# Fitting a nanobody to an aromatic and polar patch on RelE

This site on the bacterial addiction module toxin RelE posed a mixed chemical problem. Phenylalanine, proline and tyrosine rings lay beside two histidines, an aspartate and exposed loop backbone. Covering rings can be favorable, but burying polar groups costs energy unless the binder replaces the hydrogen bonds they made with water.

Target sequence: MSFKIIPTGHFKDQVRSLMRKYPRIRQDLRELDRILRENPYAGVSLGQHAHKLRLGSADMARGKRGGYRVITYVNDGAGKIRLLTIYAKPRKADISDAEIKYILEKEGML

Starting nanobody: DVQLQESGGGLVQAGGSLRLSCAASGSILSLIVVGWWRQAPGKEREFVARIENGRVIDLADSVKGRFTISIDSAENTLALQMNRLKPEDTAVYYCFAFRKKRYWGQGTQVTVSS

A model of the two together, with the target as the first chain:
């Protein structure tokens, strides 16, 4: 049984906000799905079951340090990957433990 | 398909130690994730520890400082060293692995008496 990918309400809100500037983000999200189906643990571990993954952007100008950062949360026992948030680089250095816990609490996962 | 077999469970007094082992049918280093979950009577299975890509370790807060997870590549086993055991650690402990799909062992009972 493979993993089920589940966007949080917060993630959906962030996509909606980004779509105004980056209308092809839905194409980019299909690549995210492919990456995570192959490796649910893709990206750099942040601890606390979370990973930070770089996602390329069809809309961002060539030569930018660009793309999106996607924060995921894996429950490997249940076979679920939650998409916690997405943001355009380089607005955030790292997501904090408190931010991760806040998103999870709002989604009823804590 | 990957077969997982746990060993090392048993009865131990509070404050004691146990070492669990999990043998894998293929190379354990070829697995994207290996780890341990546990299930106490009447409770849902809960995360204990995992190693991602042979290097990145994550531990449940309740076991940090007491439990250590490791791979013995020479023996092709995953180990869980459990120190300063408490009655609340009593559970069936399951070996877990992922490569293309999830694999579970049959479990080994750990009972910690007060």

All structures and binding outcomes here were computational estimates, and none was measured. Numbering runs sequentially along each chain, without an antibody scheme. Target residues are labelled RelE, and all others belong to the nanobody. Each trial was compared with the parent sequence, meaning the best design up to that point.

## CDR1 and CDR3 at the aromatic patch

Trial 1 combined V to E at position 33 in CDR1 with F to E at position 98 in CDR3. V33 had rested on RelE Y41, and F98 on RelE F3, P40 and Y41. The variant came out far behind in the prediction, with no reliable binding pose. Burying carboxylates against rings was probably costly, though neither replacement was tested alone.

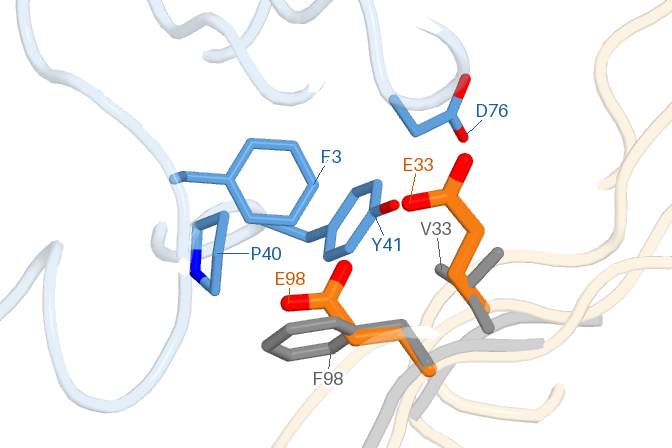
F to E at position 98 and V to E at position 33, overlaid on the parent's pose by RelE F3, P40, Y41 and D76, with old side chains gray, new ones orange and target residues blue. Here and below, any dashes link polar atoms that lie close in one sampled model; the text counts only contacts that most of the models share.

Trial 2 paired I to T at position 32, which had touched RelE N39, with F to I at position 98 over the rings. This was predicted to be severely damaging, and no convincing complex emerged. Isoleucine may have lacked the necessary flat surface, but its share of the loss was not isolated.

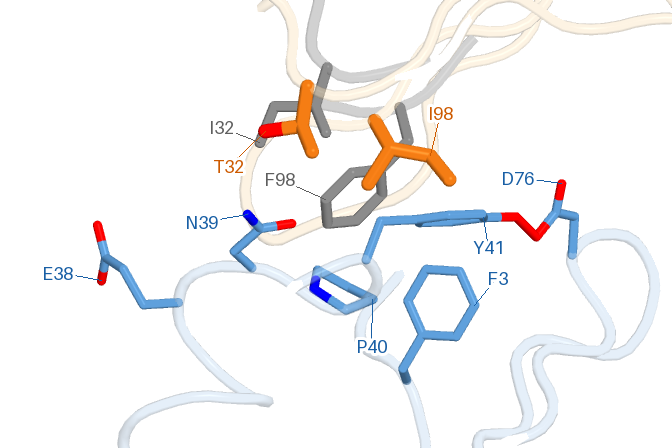
F to I at position 98 and I to T at position 32, near RelE F3, N39, P40 and Y41.

Trial 3 changed only the residue covering RelE F3, P40 and Y41, with F to M at position 98. It came out behind in the prediction and could not be placed reliably. Methionine is hydrophobic but flexible, which suggested that shape mattered as well as greasiness.

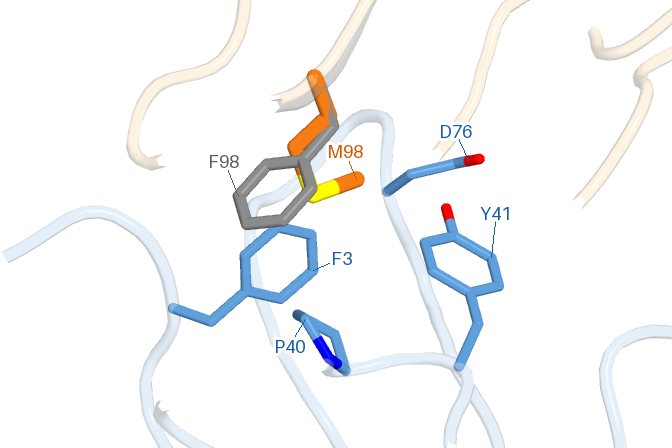
F to M at position 98, beside RelE F3, P40, Y41 and D76.

## The rim and the polar center

Trial 4 made V to Q at position 56 and K to T at position 101. V56 had grazed RelE S45, while K101 had leaned on RelE M1. The pair was predicted to be tolerated, without a gain, and was not kept. Q56 still only brushed RelE S45, and T101 hydrogen bonded to the RelE M1 backbone. Both positions seemed peripheral.

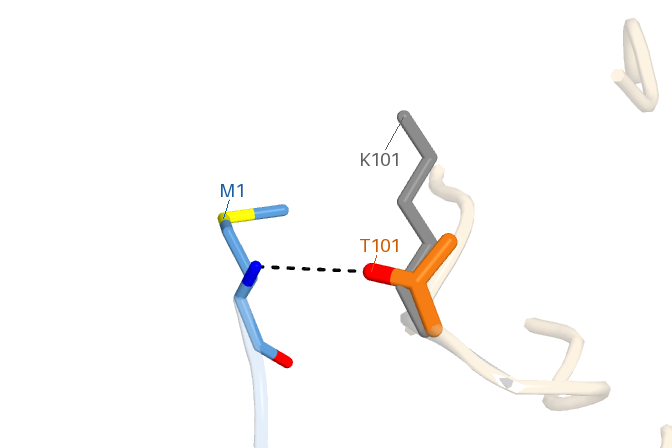
K to T at position 101, beside RelE M1.

Trial 5 joined R to L at position 50 in CDR2 with F to Y at position 96 in CDR3. R50 had formed a hydrogen bond to RelE H49 and a salt bridge with RelE D76, which F96 also touched. The prediction put this variant far behind, without a dependable pose. Leucine could make neither polar interaction, a plausible cause, although the added hydroxyl at 96 may also have hurt.

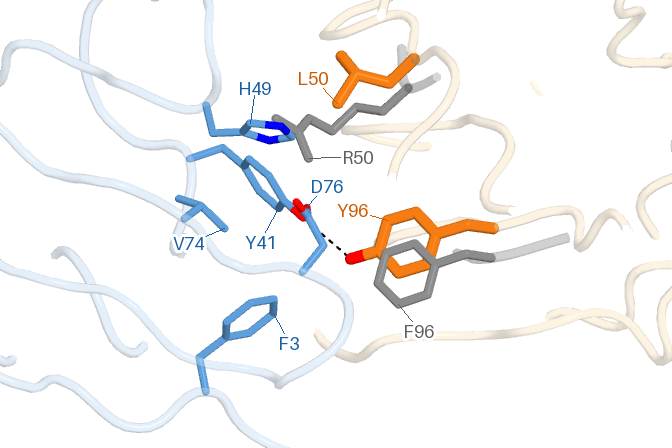
F to Y at position 96 and R to L at position 50, near RelE Y41, H49 and D76.

Trial 6 introduced V to D at position 33 and E to Y at position 52. Both old residues had contacted RelE Y41, and E52 had also packed against and hydrogen bonded to RelE H51. The combination was predicted to be very damaging. No trustworthy pose remained, perhaps because of charge beside the target's tyrosine, loss of the histidine's partner, or both.

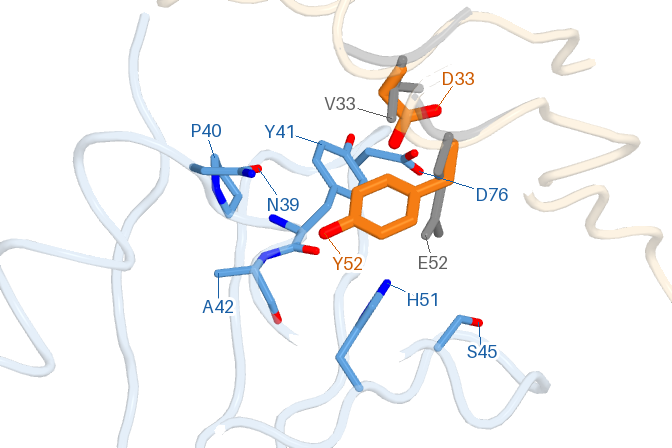
E to Y at position 52 and V to D at position 33, overlaid on the parent's pose near RelE Y41, S45 and H51.

Trial 7 tested K to R at position 101, where lysine had lain against RelE M1. It came out about level in the prediction, so the parent sequence stayed. Arginine hardly reached that methionine, implying that the contact contributed little.

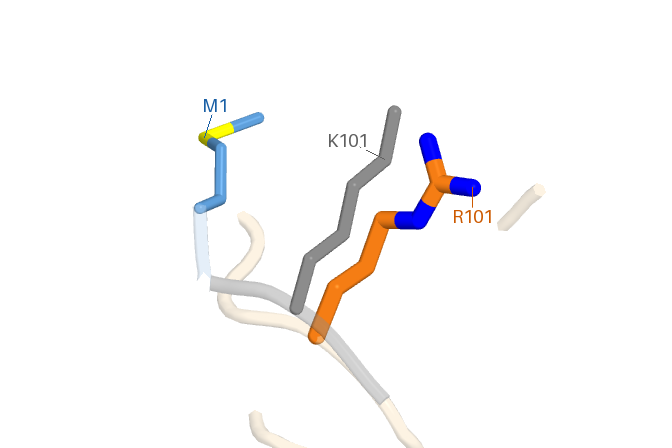
K to R at position 101, next to RelE M1.

## Contacts along the target's loops

Trial 8 coupled F to Y at position 96, against RelE D76, with R to L at position 102. R102 had touched RelE F3 and G79 and hydrogen bonded to the backbone of RelE D76 and G77. The variant fell behind in the prediction, and its placement was uncertain. Leucine's inability to form side-chain hydrogen bonds may have mattered, as may crowding at 96.

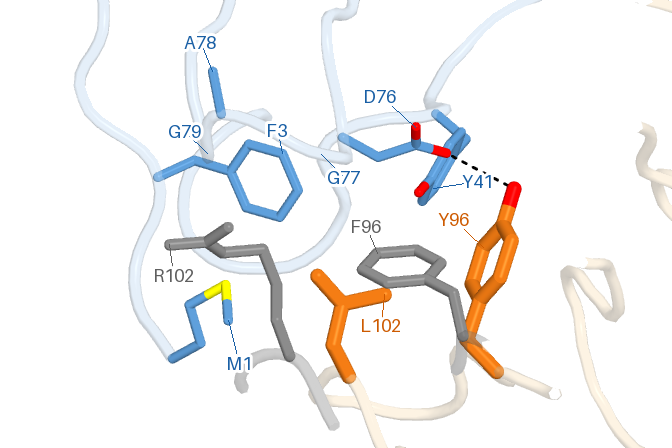
R to L at position 102 and F to Y at position 96, near RelE F3, D76, G77 and G79.

Trial 9 made F to T at position 96 and K to F at position 101, whose old side chains had met RelE D76 and M1, respectively. These replacements were predicted to be highly damaging and left no credible pose. Since 101 had accepted other residues, losing the ring at 96 was the likelier cause, though unproven.

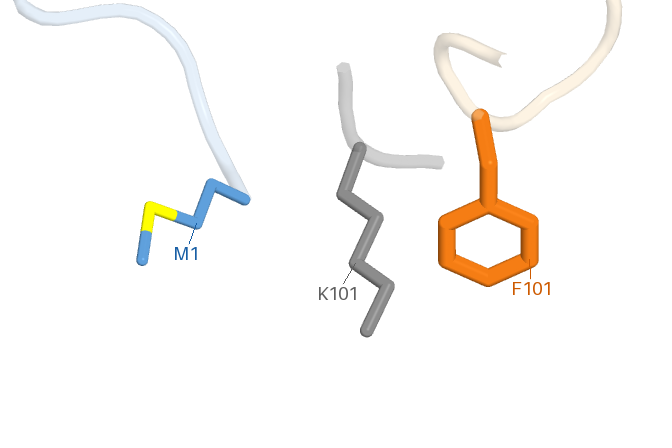
K to F at position 101, alongside RelE M1.

Trial 10 combined I to V at position 32, beside RelE N39, with D to Y at position 58, which had hydrogen bonded to the RelE H49 backbone. It finished far behind in the prediction, with no settled binding geometry. Exchanging a small backbone partner for a bulky ring looked more disruptive than trimming isoleucine, but the effects were not separated.

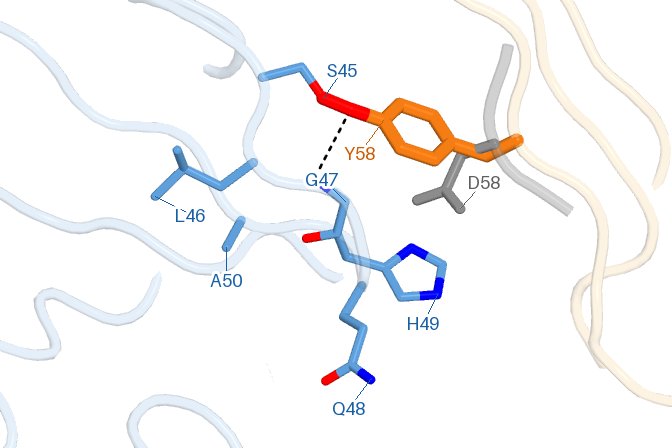
D to Y at position 58, along RelE S45 through A50.

Trial 11 made P the residue facing RelE F3 and the loop from RelE D76 to G79, through R to P at position 102. The replacement was predicted to be damaging. Proline only skimmed RelE F3 and lost the loop contacts, while R50 gained packing against RelE H49. That gain apparently could not offset so much lost reach.

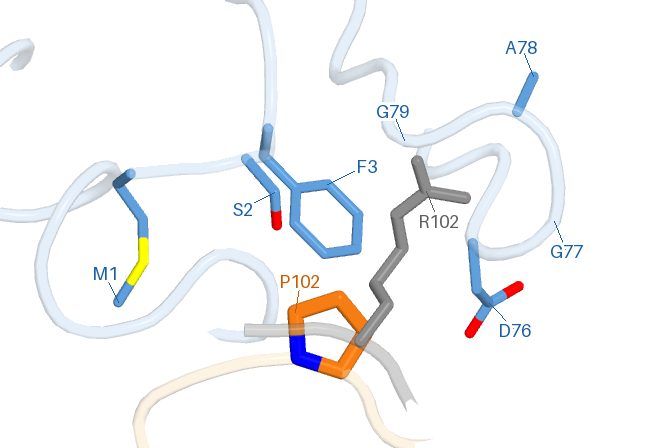
R to P at position 102, near RelE F3, D76, G77 and G79.

## The aromatic patch and the CDR2 edge

Trial 12 tested F to W at position 98, where phenylalanine had covered RelE F3, P40 and Y41. It came out ahead in the prediction and became the parent sequence. Tryptophan kept those contacts and added RelE N39, although E52 no longer packed against RelE Y41. The broader ring probably covered the patch more fully.

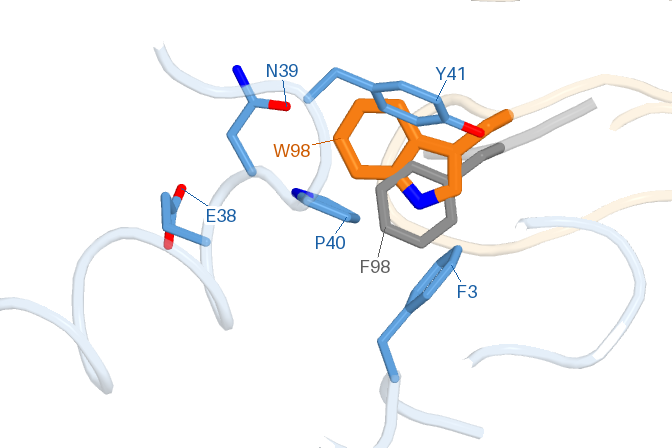
F to W at position 98, beside RelE F3, N39, P40 and Y41.

Trial 13 paired I to T at position 32 with D to E at position 58. In this parent sequence, I32 had no persistent target contact, and D58 hydrogen bonded to the backbone of RelE Q48 and H49. The pair was predicted to be advantageous, and both replacements were carried forward. E58 kept those bonds and also lay against RelE G47, Q48 and H49, while T32 made no lasting contact. Glutamate's extra methylene offered a plausible explanation, but a contribution from threonine could not be excluded.

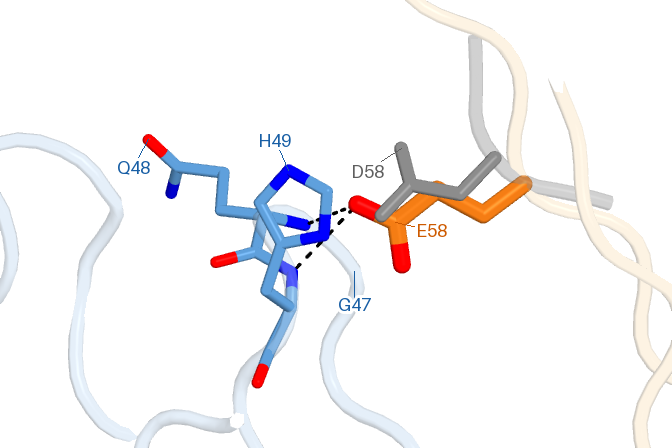
D to E at position 58, beside RelE G47, Q48 and H49.

## CDR3 and the histidine contact

Trial 14 brought together F to W at position 96 and R to Y at position 102. F96 had contacted RelE D76, and R102 had spanned RelE F3, G79 and the nearby loop backbone. The variant came out far behind in the prediction and lacked a reliable pose. Two large rings may have crowded each other, or tryptophan alone may not have fitted.

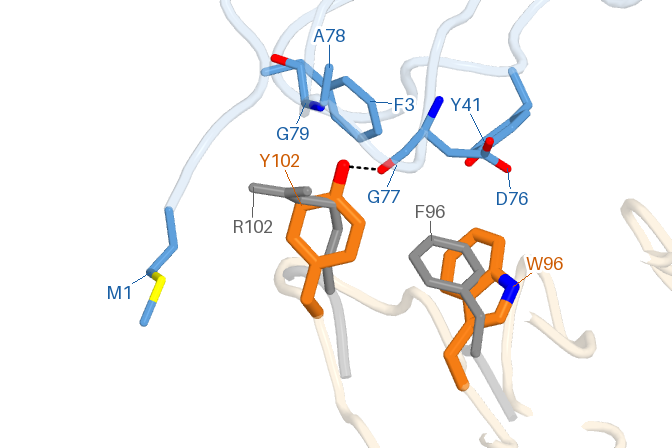
R to Y at position 102 and F to W at position 96, near RelE F3, Y41, D76 and G79.

Trial 15 made E to G at position 52, the hydrogen bond partner of RelE H51, and W to Y at position 98, which had covered RelE F3, N39, P40 and Y41. This was predicted to be strongly damaging. G52 had no stable contact, Y98 missed RelE N39, and E58 lost its packing against RelE H49. Meanwhile N53 gained a hydrogen bond to the RelE Y41 backbone, and V56 settled against RelE S45. The losses presumably outweighed these additions, with either replacement potentially responsible.

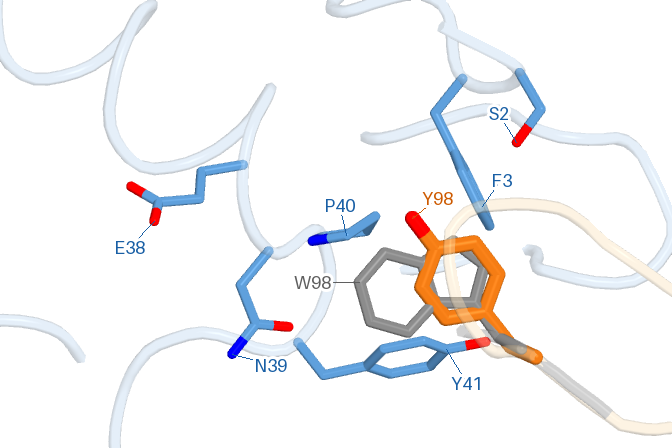
W to Y at position 98, near RelE F3, N39, P40 and Y41.

Trial 16 altered just the partner of RelE H51, with E to P at position 52. The prediction left it far behind, without a well-defined complex. Proline could not supply glutamate's hydrogen bond and may also have distorted CDR2.

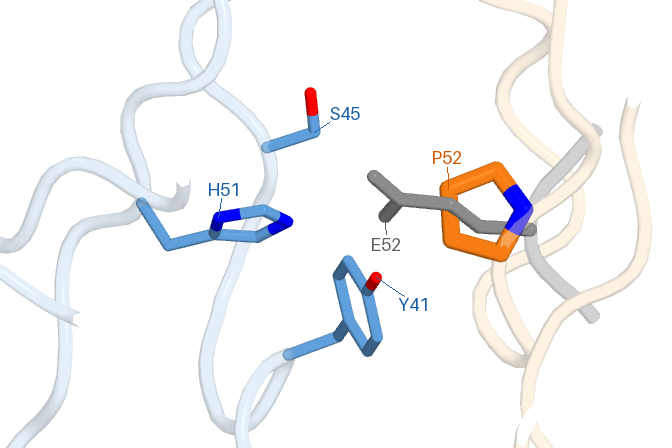
E to P at position 52, near RelE Y41, S45 and H51.

Trial 17 combined V to A at position 33, against RelE Y41, with R to Y at position 102, where arginine had touched RelE F3 and G79 and bonded to the loop backbone. It came out ahead in the prediction, and both replacements were kept. A33 still touched RelE Y41. Y102 gave up the backbone bonds but packed against RelE F3, Y41, D76 and G79 and hydrogen bonded to RelE Y41.

Elsewhere, W37 and N53 gained hydrogen bonds to RelE D76 and N39, respectively, and R50 met RelE Y41, while W98 lost its packing against RelE N39 and Y41. The smaller alanine may have allowed this rearrangement, though neither replacement could be credited alone. The result also made W96 the stronger suspect in trial 14.

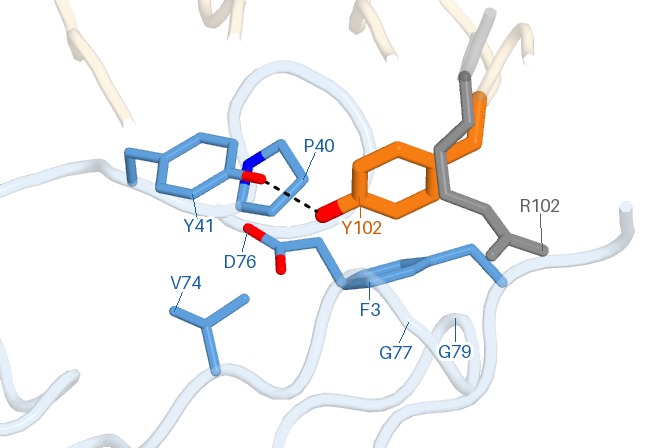
R to Y at position 102, among RelE F3, Y41, D76 and G79.

## The whole interface

The trial 17 design was the best overall and came out far ahead of the start in the prediction, with a confidently modelled interface. It carried T32, A33, E58, W98 and Y102.

Final sequence: DVQLQESGGGLVQAGGSLRLSCAASGSILSLTAVGWWRQAPGKEREFVARIENGRVIELADSVKGRFTISIDSAENTLALQMNRLKPEDTAVYYCFAWRKKYYWGQGTQVTVSS

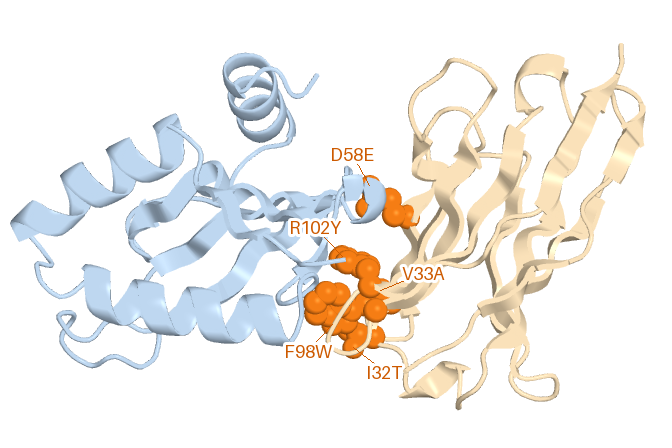
The final complex, with RelE pale blue, the nanobody pale orange and side chains that differ from the start as orange spheres.

The predictions favored aromatic cover for the target's rings: tryptophan at 98 over RelE F3 and P40, also hydrogen bonding to the RelE E38 backbone, and tyrosine at 102 together with a small nonpolar residue at 33 around RelE Y41. For the polar surface, they favored designs with arginine at 50 bridging RelE H49 and D76, glutamate at 52 for RelE H51, and glutamate at 58 along the RelE Q48 and H49 backbone. Framework residues W37, F47 and W104 also made contacts but were never varied, while 32, 56 and 101 showed some latitude.

The predictions argued against methionine at 98 and proline at 52 or 102. With less certainty, because the evidence came from paired replacements, they also disfavored acids at 33 or 98, leucine at 50, tyrosine at 52 or 58, and giving up phenylalanine at 96.